A lone methionine, set between an arginine and a proline on a loop, offers a greasy foothold in an otherwise highly charged site on this TNase-like domain-containing protein from a Myxococcales bacterium. Every structure and outcome here was computed rather than measured, with effects on binding inferred from how well each modelled interface scored.

The target sequence: MLRSLMLIYLVACQAGPTTFPSDGGPDDAGEEPFVDPVMVLRVIDGDTLEVRTEVGEDRLRLKGVDTPEMGRRGEPAEPFAEEAKAHIQGRVGIKVGVEFDRACGSNPLTSEACRDGYDRLLCYVRLADGADLNEELVRLGYAQVFRMPNERFDRQFVYEEAEAAARLERLGIWGP

The starting minibinder, 66 residues long: QYRPGLDPADYHAARYMRRFKRRNREDDDDSPKRRRLRARTRAKRRRQLAGVKDPEVRREALELLA

Co-folded model of the target and the binder:
Amino acid sequence: MLRSLMLIYLVACQAGPTTFPSDGGPDDAGEEPFVDPVMVLRVIDGDTLEVRTEVGEDRLRLKGVDTPEMGRRGEPAEPFAEEAKAHIQGRVGIKVGVEFDRACGSNPLTSEACRDGYDRLLCYVRLADGADLNEELVRLGYAQVFRMPNERFDRQFVYEEAEAAARLERLGIWGP
Amino acid sequence: QYRPGLDPADYHAARYMRRFKRRNREDDDDSPKRRRLRARTRAKRRRQLAGVKDPEVRREALELLA
């Protein structure tokens, strides 16, 4: 509680609340929609996973990120495309958590609210150690933040901060 | 292609639209659901591309959308 002089709250708390939760209590934050952990069938590339959910096989598209393109016939992979995919392969276990923007509503697996034009589910992937995979790819320089003009998504600020840090550290796609 | 001085959001729009056009050419799924999702996405992208600041990037991106 008093682990930092800047966070002591001795001045701020004197006028405000009479108590603090000892940890992150149930009333501290709003909740994003989620589903039960899903089985990972395949890592397709740096922004797409194939999974099995309670309603069948599906494809997850990592919301808010743009990874380098994998190779195609007649075109080589973009720099870091294979590294991004390999990173995800080493990070995912048998299952991953799936979380959504609030705008996706309470039934994200069955509604079309957060489906793209290829019928992929636009979501955030939660790893077993609690990491946000989408953010991690940005933080390591394996992805850029992706946002169309005037588009907003719930984790935009967090991912923009991660991208700024990766750029300053010249990681991955930001390096030589 | 990214150019010095290009707004990052304009760069992302141009890059995305080139991939969108390629993927749309390659997408053979003509089911009613996929047609509906494509049409909705195309309409959404037209509205978003209005926010592209560089006029040449905006024009090229809208051409790729068509």
């Amino acid at each position: 509680m008093l682990r930092s002089l800047m966070l002591i709250y001795l001045v701020a708390c004197q006028a405000g609340p009479t108590t603090f939760p000892s940890d992150g209590g149930p009333d501290d934050a709003g909740e994003e929609p989620f589903v039960d952990p899903v089985m990972v069938l395949r890592v397709i590339d740096g922004d797409t996973l194939e999974v099995r959910t309670e309603v069948g096989e599906d494809r997850l598209r990592l919301k808010g990120v743009d990874t380098p393109e994998m190779g195609r016939r007649g075109e080589p992979a973009e720099p870091f495309a294979e590294e991004a995919k390999a990173h995800i392969q080493g990070r995912v276990g048998i299952k991953v958590g799936v979380e959504f923007d609030r705008a996706c509503g309470s039934n994200p697996l069955t509604s079309e609210a957060c489906r793209d034009g290829y019928d992929r589910l636009l979501c955030y992937v939660r790893l077993a150690d609690g990491a946000d995979l989408n953010e991690e790819l940005v933080r390591l320089g394996y992805a850029q933040v992706f946002r169309m003009p005037n588009e907003r998504f719930d984790r935009q600020f967090v991912y923009e901060e991660a991208e700024a840090a990766a750029r300053l550290e010249r990681l991955g796609i930001w390096g030589p | 292609q990214y150019r010095p001085g290009l707004d990052p959001a304009d760069y992302h729009a141009a890059r995305y639209m080139r991939r969108f056009k390629r993927r749309n050419r390659e997408d053979d799924d003509d089911s009613p659901k996929r047609r509906r999702l494509r049409a909705r996405t195309r309409a959404k992208r037209r509205r978003q591309l209005a926010g592209v600041k560089d006029p040449e990037v905006r024009r090229e991106a809208l051409e790729l959308l068509a």

The binder met the site with two helices. The first laid Tyr16 against the target's Phe146 and Met148, and pointed Arg15 and Arg19 at an acidic patch formed by the target's Asp66, Glu69 and Glu78. The second followed the target loop from Glu112 to Asp119 and also reached Met148. Each new design was built from the working design, the best so far, and compared with it.

The first design combined Glu26→Val, Arg36→Asn and Leu49→Phe. Glu26 and Arg36 had formed salt bridges with the target's Arg72 and Glu112, respectively, while Leu49 rested on its Met148. It ranked far worse, and no reliable pose emerged. Losing both charge pairs may have been costly, though the bulkier phenylalanine could also have contributed.

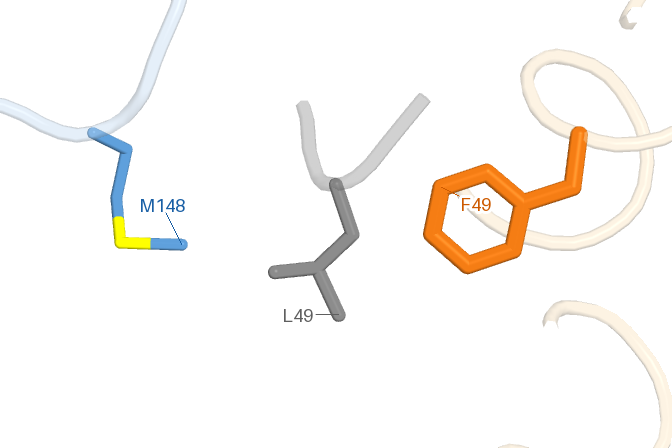
Leu49→Phe beside the target's Met148, overlaid on the earlier pose, with the old side chain in gray, the new one in orange and the target in blue. In every panel, a dashed line is a polar contact in that particular model; the text follows the consensus of the predictions, so the two can differ.

Arg45→Leu replaced a second-helix arginine that lay against the target's Met148. This substitution was predicted to improve binding, and the result became the working design. The leucine only grazed Met148, so the contacts did not explain the gain. Perhaps an uncharged, helix-friendly residue was more at home beside the methionine.

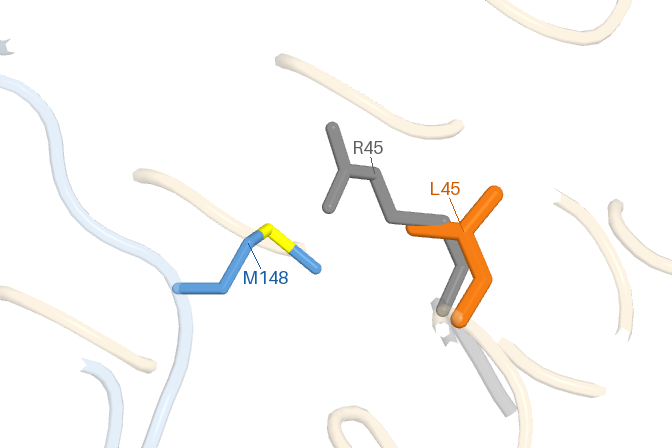
Arg45→Leu next to the target's Met148.

Next came His12→Tyr, Arg38→Phe and Val52→Tyr. His12 had packed against the target's Gln144 and Phe146 and hydrogen-bonded to its Val145 backbone, while the other two just brushed the target's Gly117 and Pro149. The design scored far below the working design and had no trustworthy pose. His12 had the most to lose, and a tyrosine may not have fitted its niche.

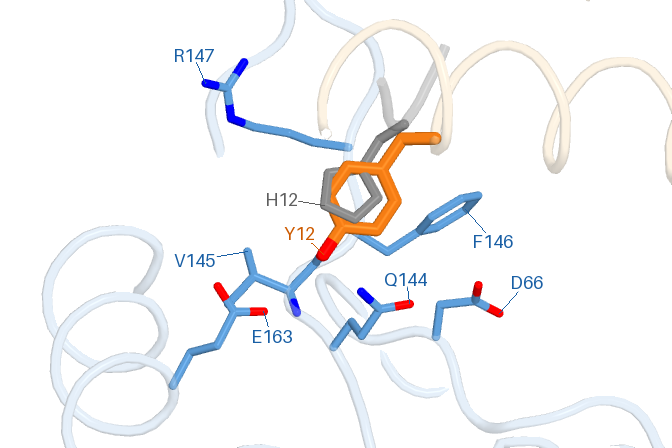
His12→Tyr among the target's Asp66, Gln144, Val145 and Phe146.

Arg15→Leu, Phe20→Trp and Leu37→Phe touched both helices. Arg15 had bridged the target's Asp66 and Glu78, Phe20 had skimmed its Tyr118, and Leu37 had nestled against its Glu112, Arg115, Gly117 and Asp119. Together they were predicted to impair binding severely. Leu15 could form no salt bridges, Trp20 still hardly reached Tyr118, and Phe37 kept only Gly117 and Asp119. Weaker anchoring of both helices was a likely cause.

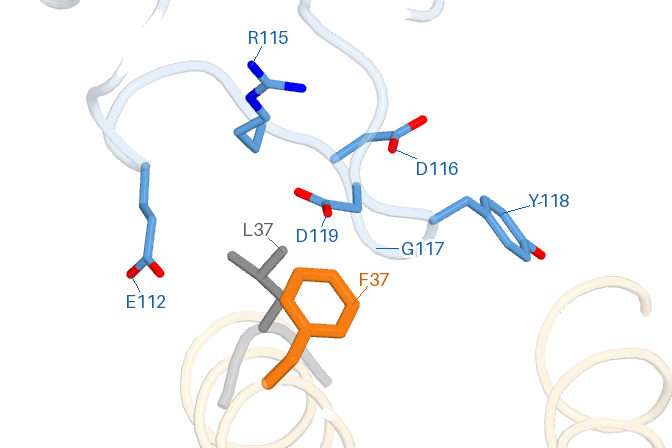
Leu37→Phe against the target's Glu112 and its loop from Arg115 to Asp119.

Ala9→Gly, Tyr11→Gly and Arg15→Lys all fell in the first helix. Ala9 had sat on the target's Pro149, Tyr11 had lightly touched its Gln144, and Arg15 held the acidic pair. This design ranked much worse. Lys15 kept Asp66 and hydrogen-bonded to Gln144 but lost Glu78, and the glycines offered little contact. Lysine probably spanned the acids less well than arginine's broad guanidinium group, and glycine may have loosened the helix.

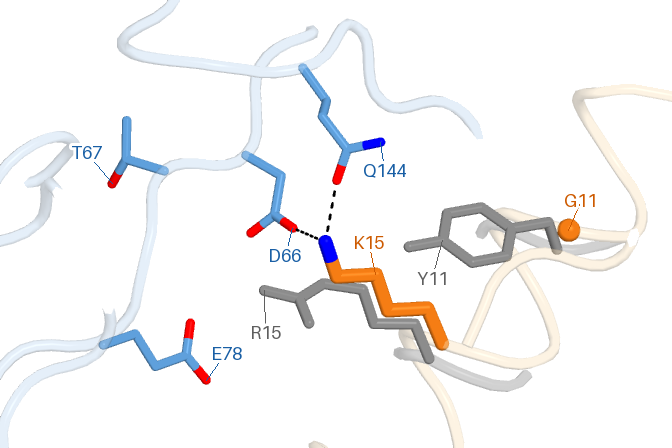
Arg15→Lys and Tyr11→Gly near the target's Asp66, Thr67, Glu78 and Gln144.

In Asp10→Arg, Tyr11→Val and Glu26→Lys, the first two residues had little or no contact with the target, whereas Glu26 paired with its Arg72. The combination scored far below the working design, without a dependable pose. As with valine there, position 26 had lost its negative charge, and two charge reversals on an already basic binder may have made matters worse.

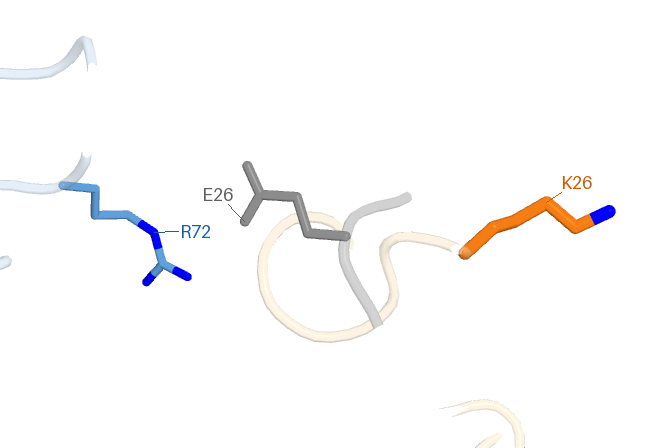
Glu26→Lys near the target's Arg72, overlaid on the earlier pose.

Arg40→Asn shortened a residue that hydrogen-bonded to the backbone of the target's Glu112 and Arg115. The design ranked about level, so Arg40 stayed. Asn40 scarcely reached Glu112, and the binder's Lys33 and Leu37 each lost some packing, suggesting that these contacts added little.

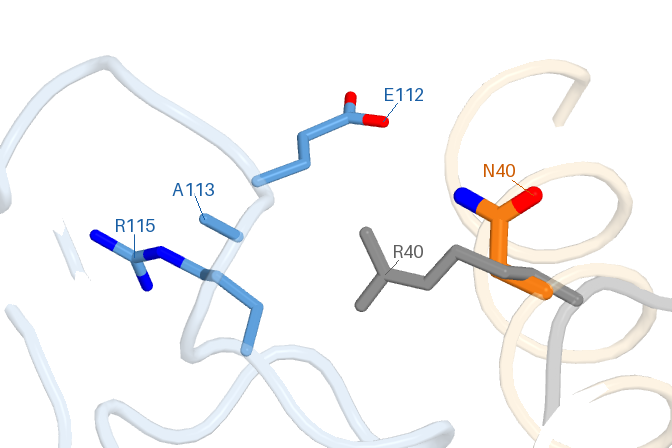
Arg40→Asn beside the target's Glu112, Ala113 and Arg115.

Ala9→Val, Phe20→Met and Arg22→Glu were tried together. Ala9 lay on the target's Pro149 and Phe20 at the fringe of its Tyr118, while Arg22 paired with its Glu69 but also pressed against the like-charged Arg72. The design ranked better, and all three substitutions entered the working design. Val9 still packed on Pro149, and both the Met20 backbone and the binder's Asn24 now hydrogen-bonded to Tyr118. Glu22 gave up the salt bridge and sat near the target's Glu75, another like charge. The new bonds or relief from Arg72 may have helped, but no substitution could be credited alone.

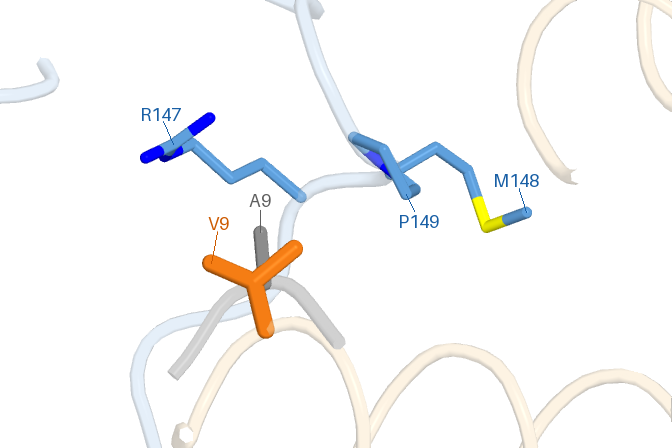
Ala9→Val by the target's Arg147, Met148 and Pro149.

Another design carried Arg15→Glu, Leu37→Val and Gln48→Leu. Arg15 now bonded to the target's Thr67 backbone as well as the two acids, Leu37 sat against the Glu112 loop, and Gln48 leaned on the target's Met148. Binding was predicted to be greatly impaired, and the pose was uncertain. A glutamate facing two carboxylates would be expected to repel them, and valine may have been too short for the loop.

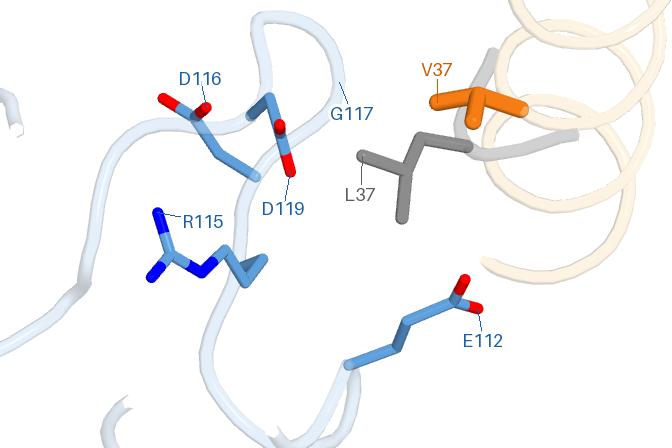
Leu37→Val against the target's Glu112, Arg115, Gly117 and Asp119.

Arg15→Tyr came with Arg34→Ser and Gly51→Thr. Besides the arginine at the acidic patch, this altered Arg34, which packed on the target's Tyr118 and bonded to its backbone despite the nearby Arg59, and Gly51, at the edge of the target's Pro149 and Asn150. The result ranked far worse, and the binder shifted. Tyr15 and Thr51 hydrogen-bonded to the target's Asp66 and Asn150, but Ser34 barely reached its loop and His12 lost its hold on Gln144 and Phe146. The new contacts apparently could not replace the old.

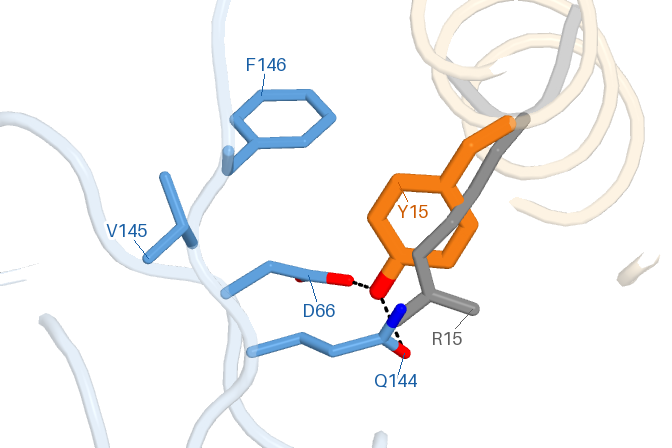
Arg15→Tyr near the target's Asp66, Gln144 and Phe146, with the old binder overlaid on the new pose.

Tyr16→Leu, Asp27→Asn and Arg38→Lys changed the ring lying on the target's Phe146 and Met148, plus two residues that merely brushed its Tyr118 and Gly117. This design scored far below the working design and gave no convincing pose. Since the other two substitutions were mild and peripheral, the missing aromatic ring was the likeliest cause.

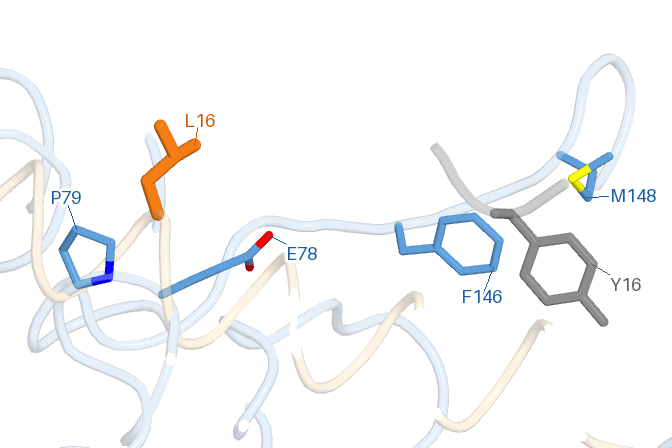
Tyr16→Leu near the target's Phe146 and Met148, overlaid on the earlier pose.

Ala13→Arg, Leu37→Lys and Gln48→Glu put charges at two positions packed against the target's Met148 and one against its Glu112 loop. They were predicted to impair binding sharply, leaving the binder's placement unresolved. Charged groups are costly to bury, and arginine may have been too large for the alanine's space.

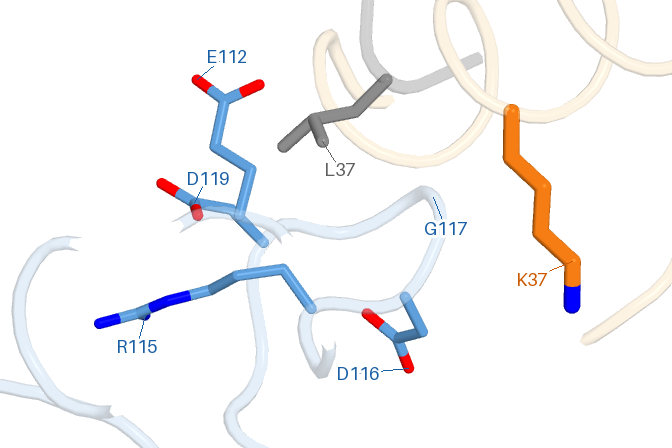
Leu37→Lys by the target's Glu112, Arg115, Gly117 and Asp119, overlaid on the earlier pose.

Tyr16→Met, Met20→Phe and Ala66→Arg altered the ring on the target's Phe146 and Met148, the residue bonded to its Tyr118, and the binder's free C-terminus. The design ranked much worse. It adopted a different pose in which none of the three made steady contact. Phe20 had been tolerated earlier, so suspicion again fell mainly on losing Tyr16.

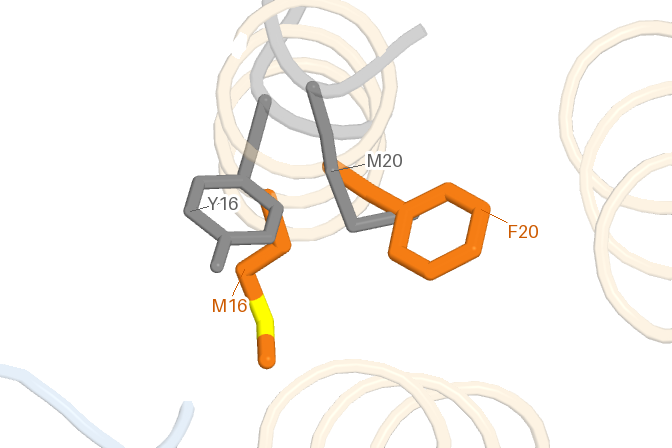
Tyr16→Met and Met20→Phe, with the old binder overlaid on the new pose and no target residue close enough to draw.

Arg36→Met, on its own, replaced a salt-bridge partner of the target's Glu112. It scored below the working design. Met36 still packed against the glutamate, but the charge pair was gone, as was the bond from the binder's Arg34 to the Tyr118 backbone. Charge seemed to matter here, consistent with the earlier design containing Asn36.

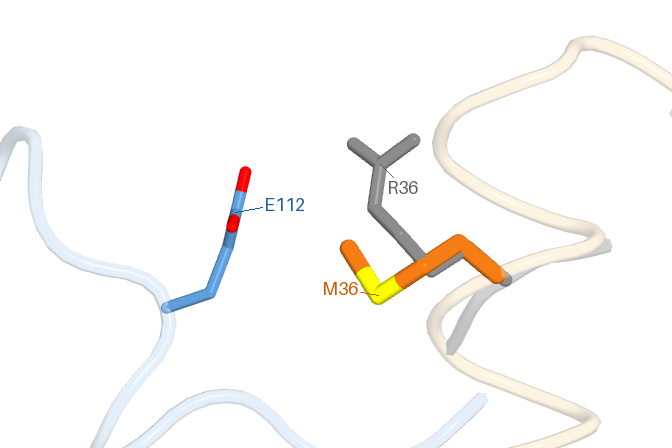
Arg36→Met beside the target's Glu112.

Lys33→Arg modified a residue that lay against the target's Glu112 and formed a salt bridge with its Asp119, close to its Arg115. Predicted binding was essentially unchanged, and Lys33 was retained. Arg33 bridged both acids, but Leu37 lost its packing on the target's Gly117, so gains and losses may have cancelled.

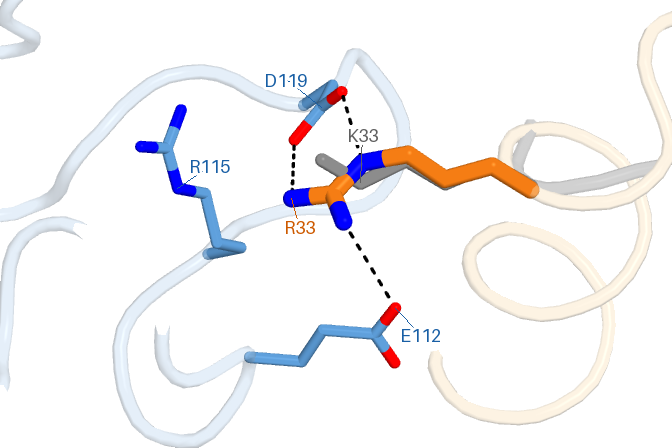
Lys33→Arg among the target's Glu112, Arg115 and Asp119.

Arg15→Lys returned alongside Arg23→Trp and Arg38→Leu. Arg15 held the acidic patch, Arg23 packed on the target's Tyr118 near its Arg72 and Arg120, and Arg38 grazed its Gly117. The combination ranked far worse. Trp23 kept the packing without the like charges and Leu38 stayed peripheral, but Lys15 reached only Asp66. The binder's His12 and Asn24 also lost hydrogen bonds. Once again, lysine appeared a poor stand-in at position 15.

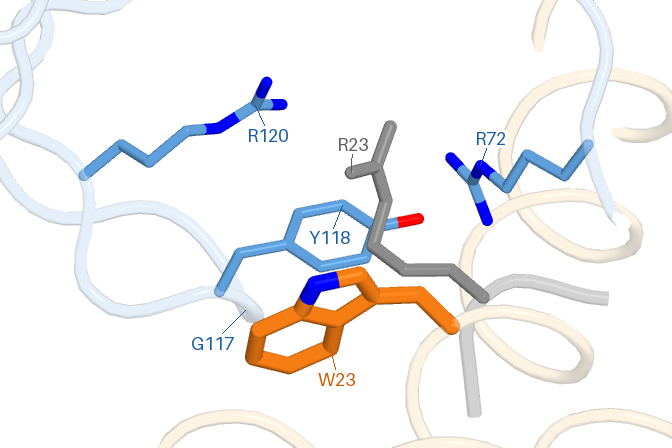
Arg23→Trp near the target's Arg72, Tyr118 and Arg120.

The best design overall therefore carried Ala9→Val, Phe20→Met, Arg22→Glu and Arg45→Leu. It ranked far better than the start and had a confidently predicted interface.

Its sequence: QYRPGLDPVDYHAARYMRRMKERNREDDDDSPKRRRLRARTRAKLRRQLAGVKDPEVRREALELLA

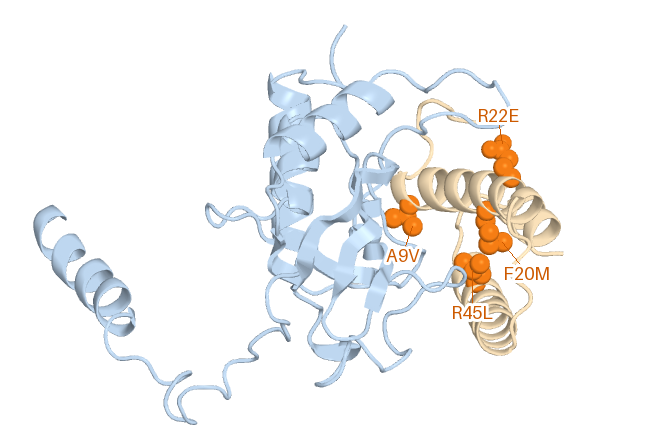
The final complex, with the target in pale blue, the binder in pale orange and side chains that differ from the start as orange spheres.

For this target, the predictions favored arginines at binder positions 15 and 19, facing the acidic patch around the target's Asp66. They favored an aromatic Tyr16 and a compact His12 at the target's Phe146, with uncharged residues at 13, 45, 48 and 49 around its Met148. Along the target's Glu112 loop, the preferred arrangement was leucine at 37, arginine at 34 and 36, and either lysine or arginine at 33, while position 40 tolerated a shorter side chain. Near the target's Arg72 and Tyr118, the best design used glutamates at 22 and 26 and hydrogen bonds from positions 20 and 24.

The predictions argued against replacing Arg15, Tyr16 or Leu37, removing the charge at 26 or 36, and crowding Met148 with charged groups. Of those warnings, only the one at position 36 rested on a single substitution, and the rest were inferred from combinations.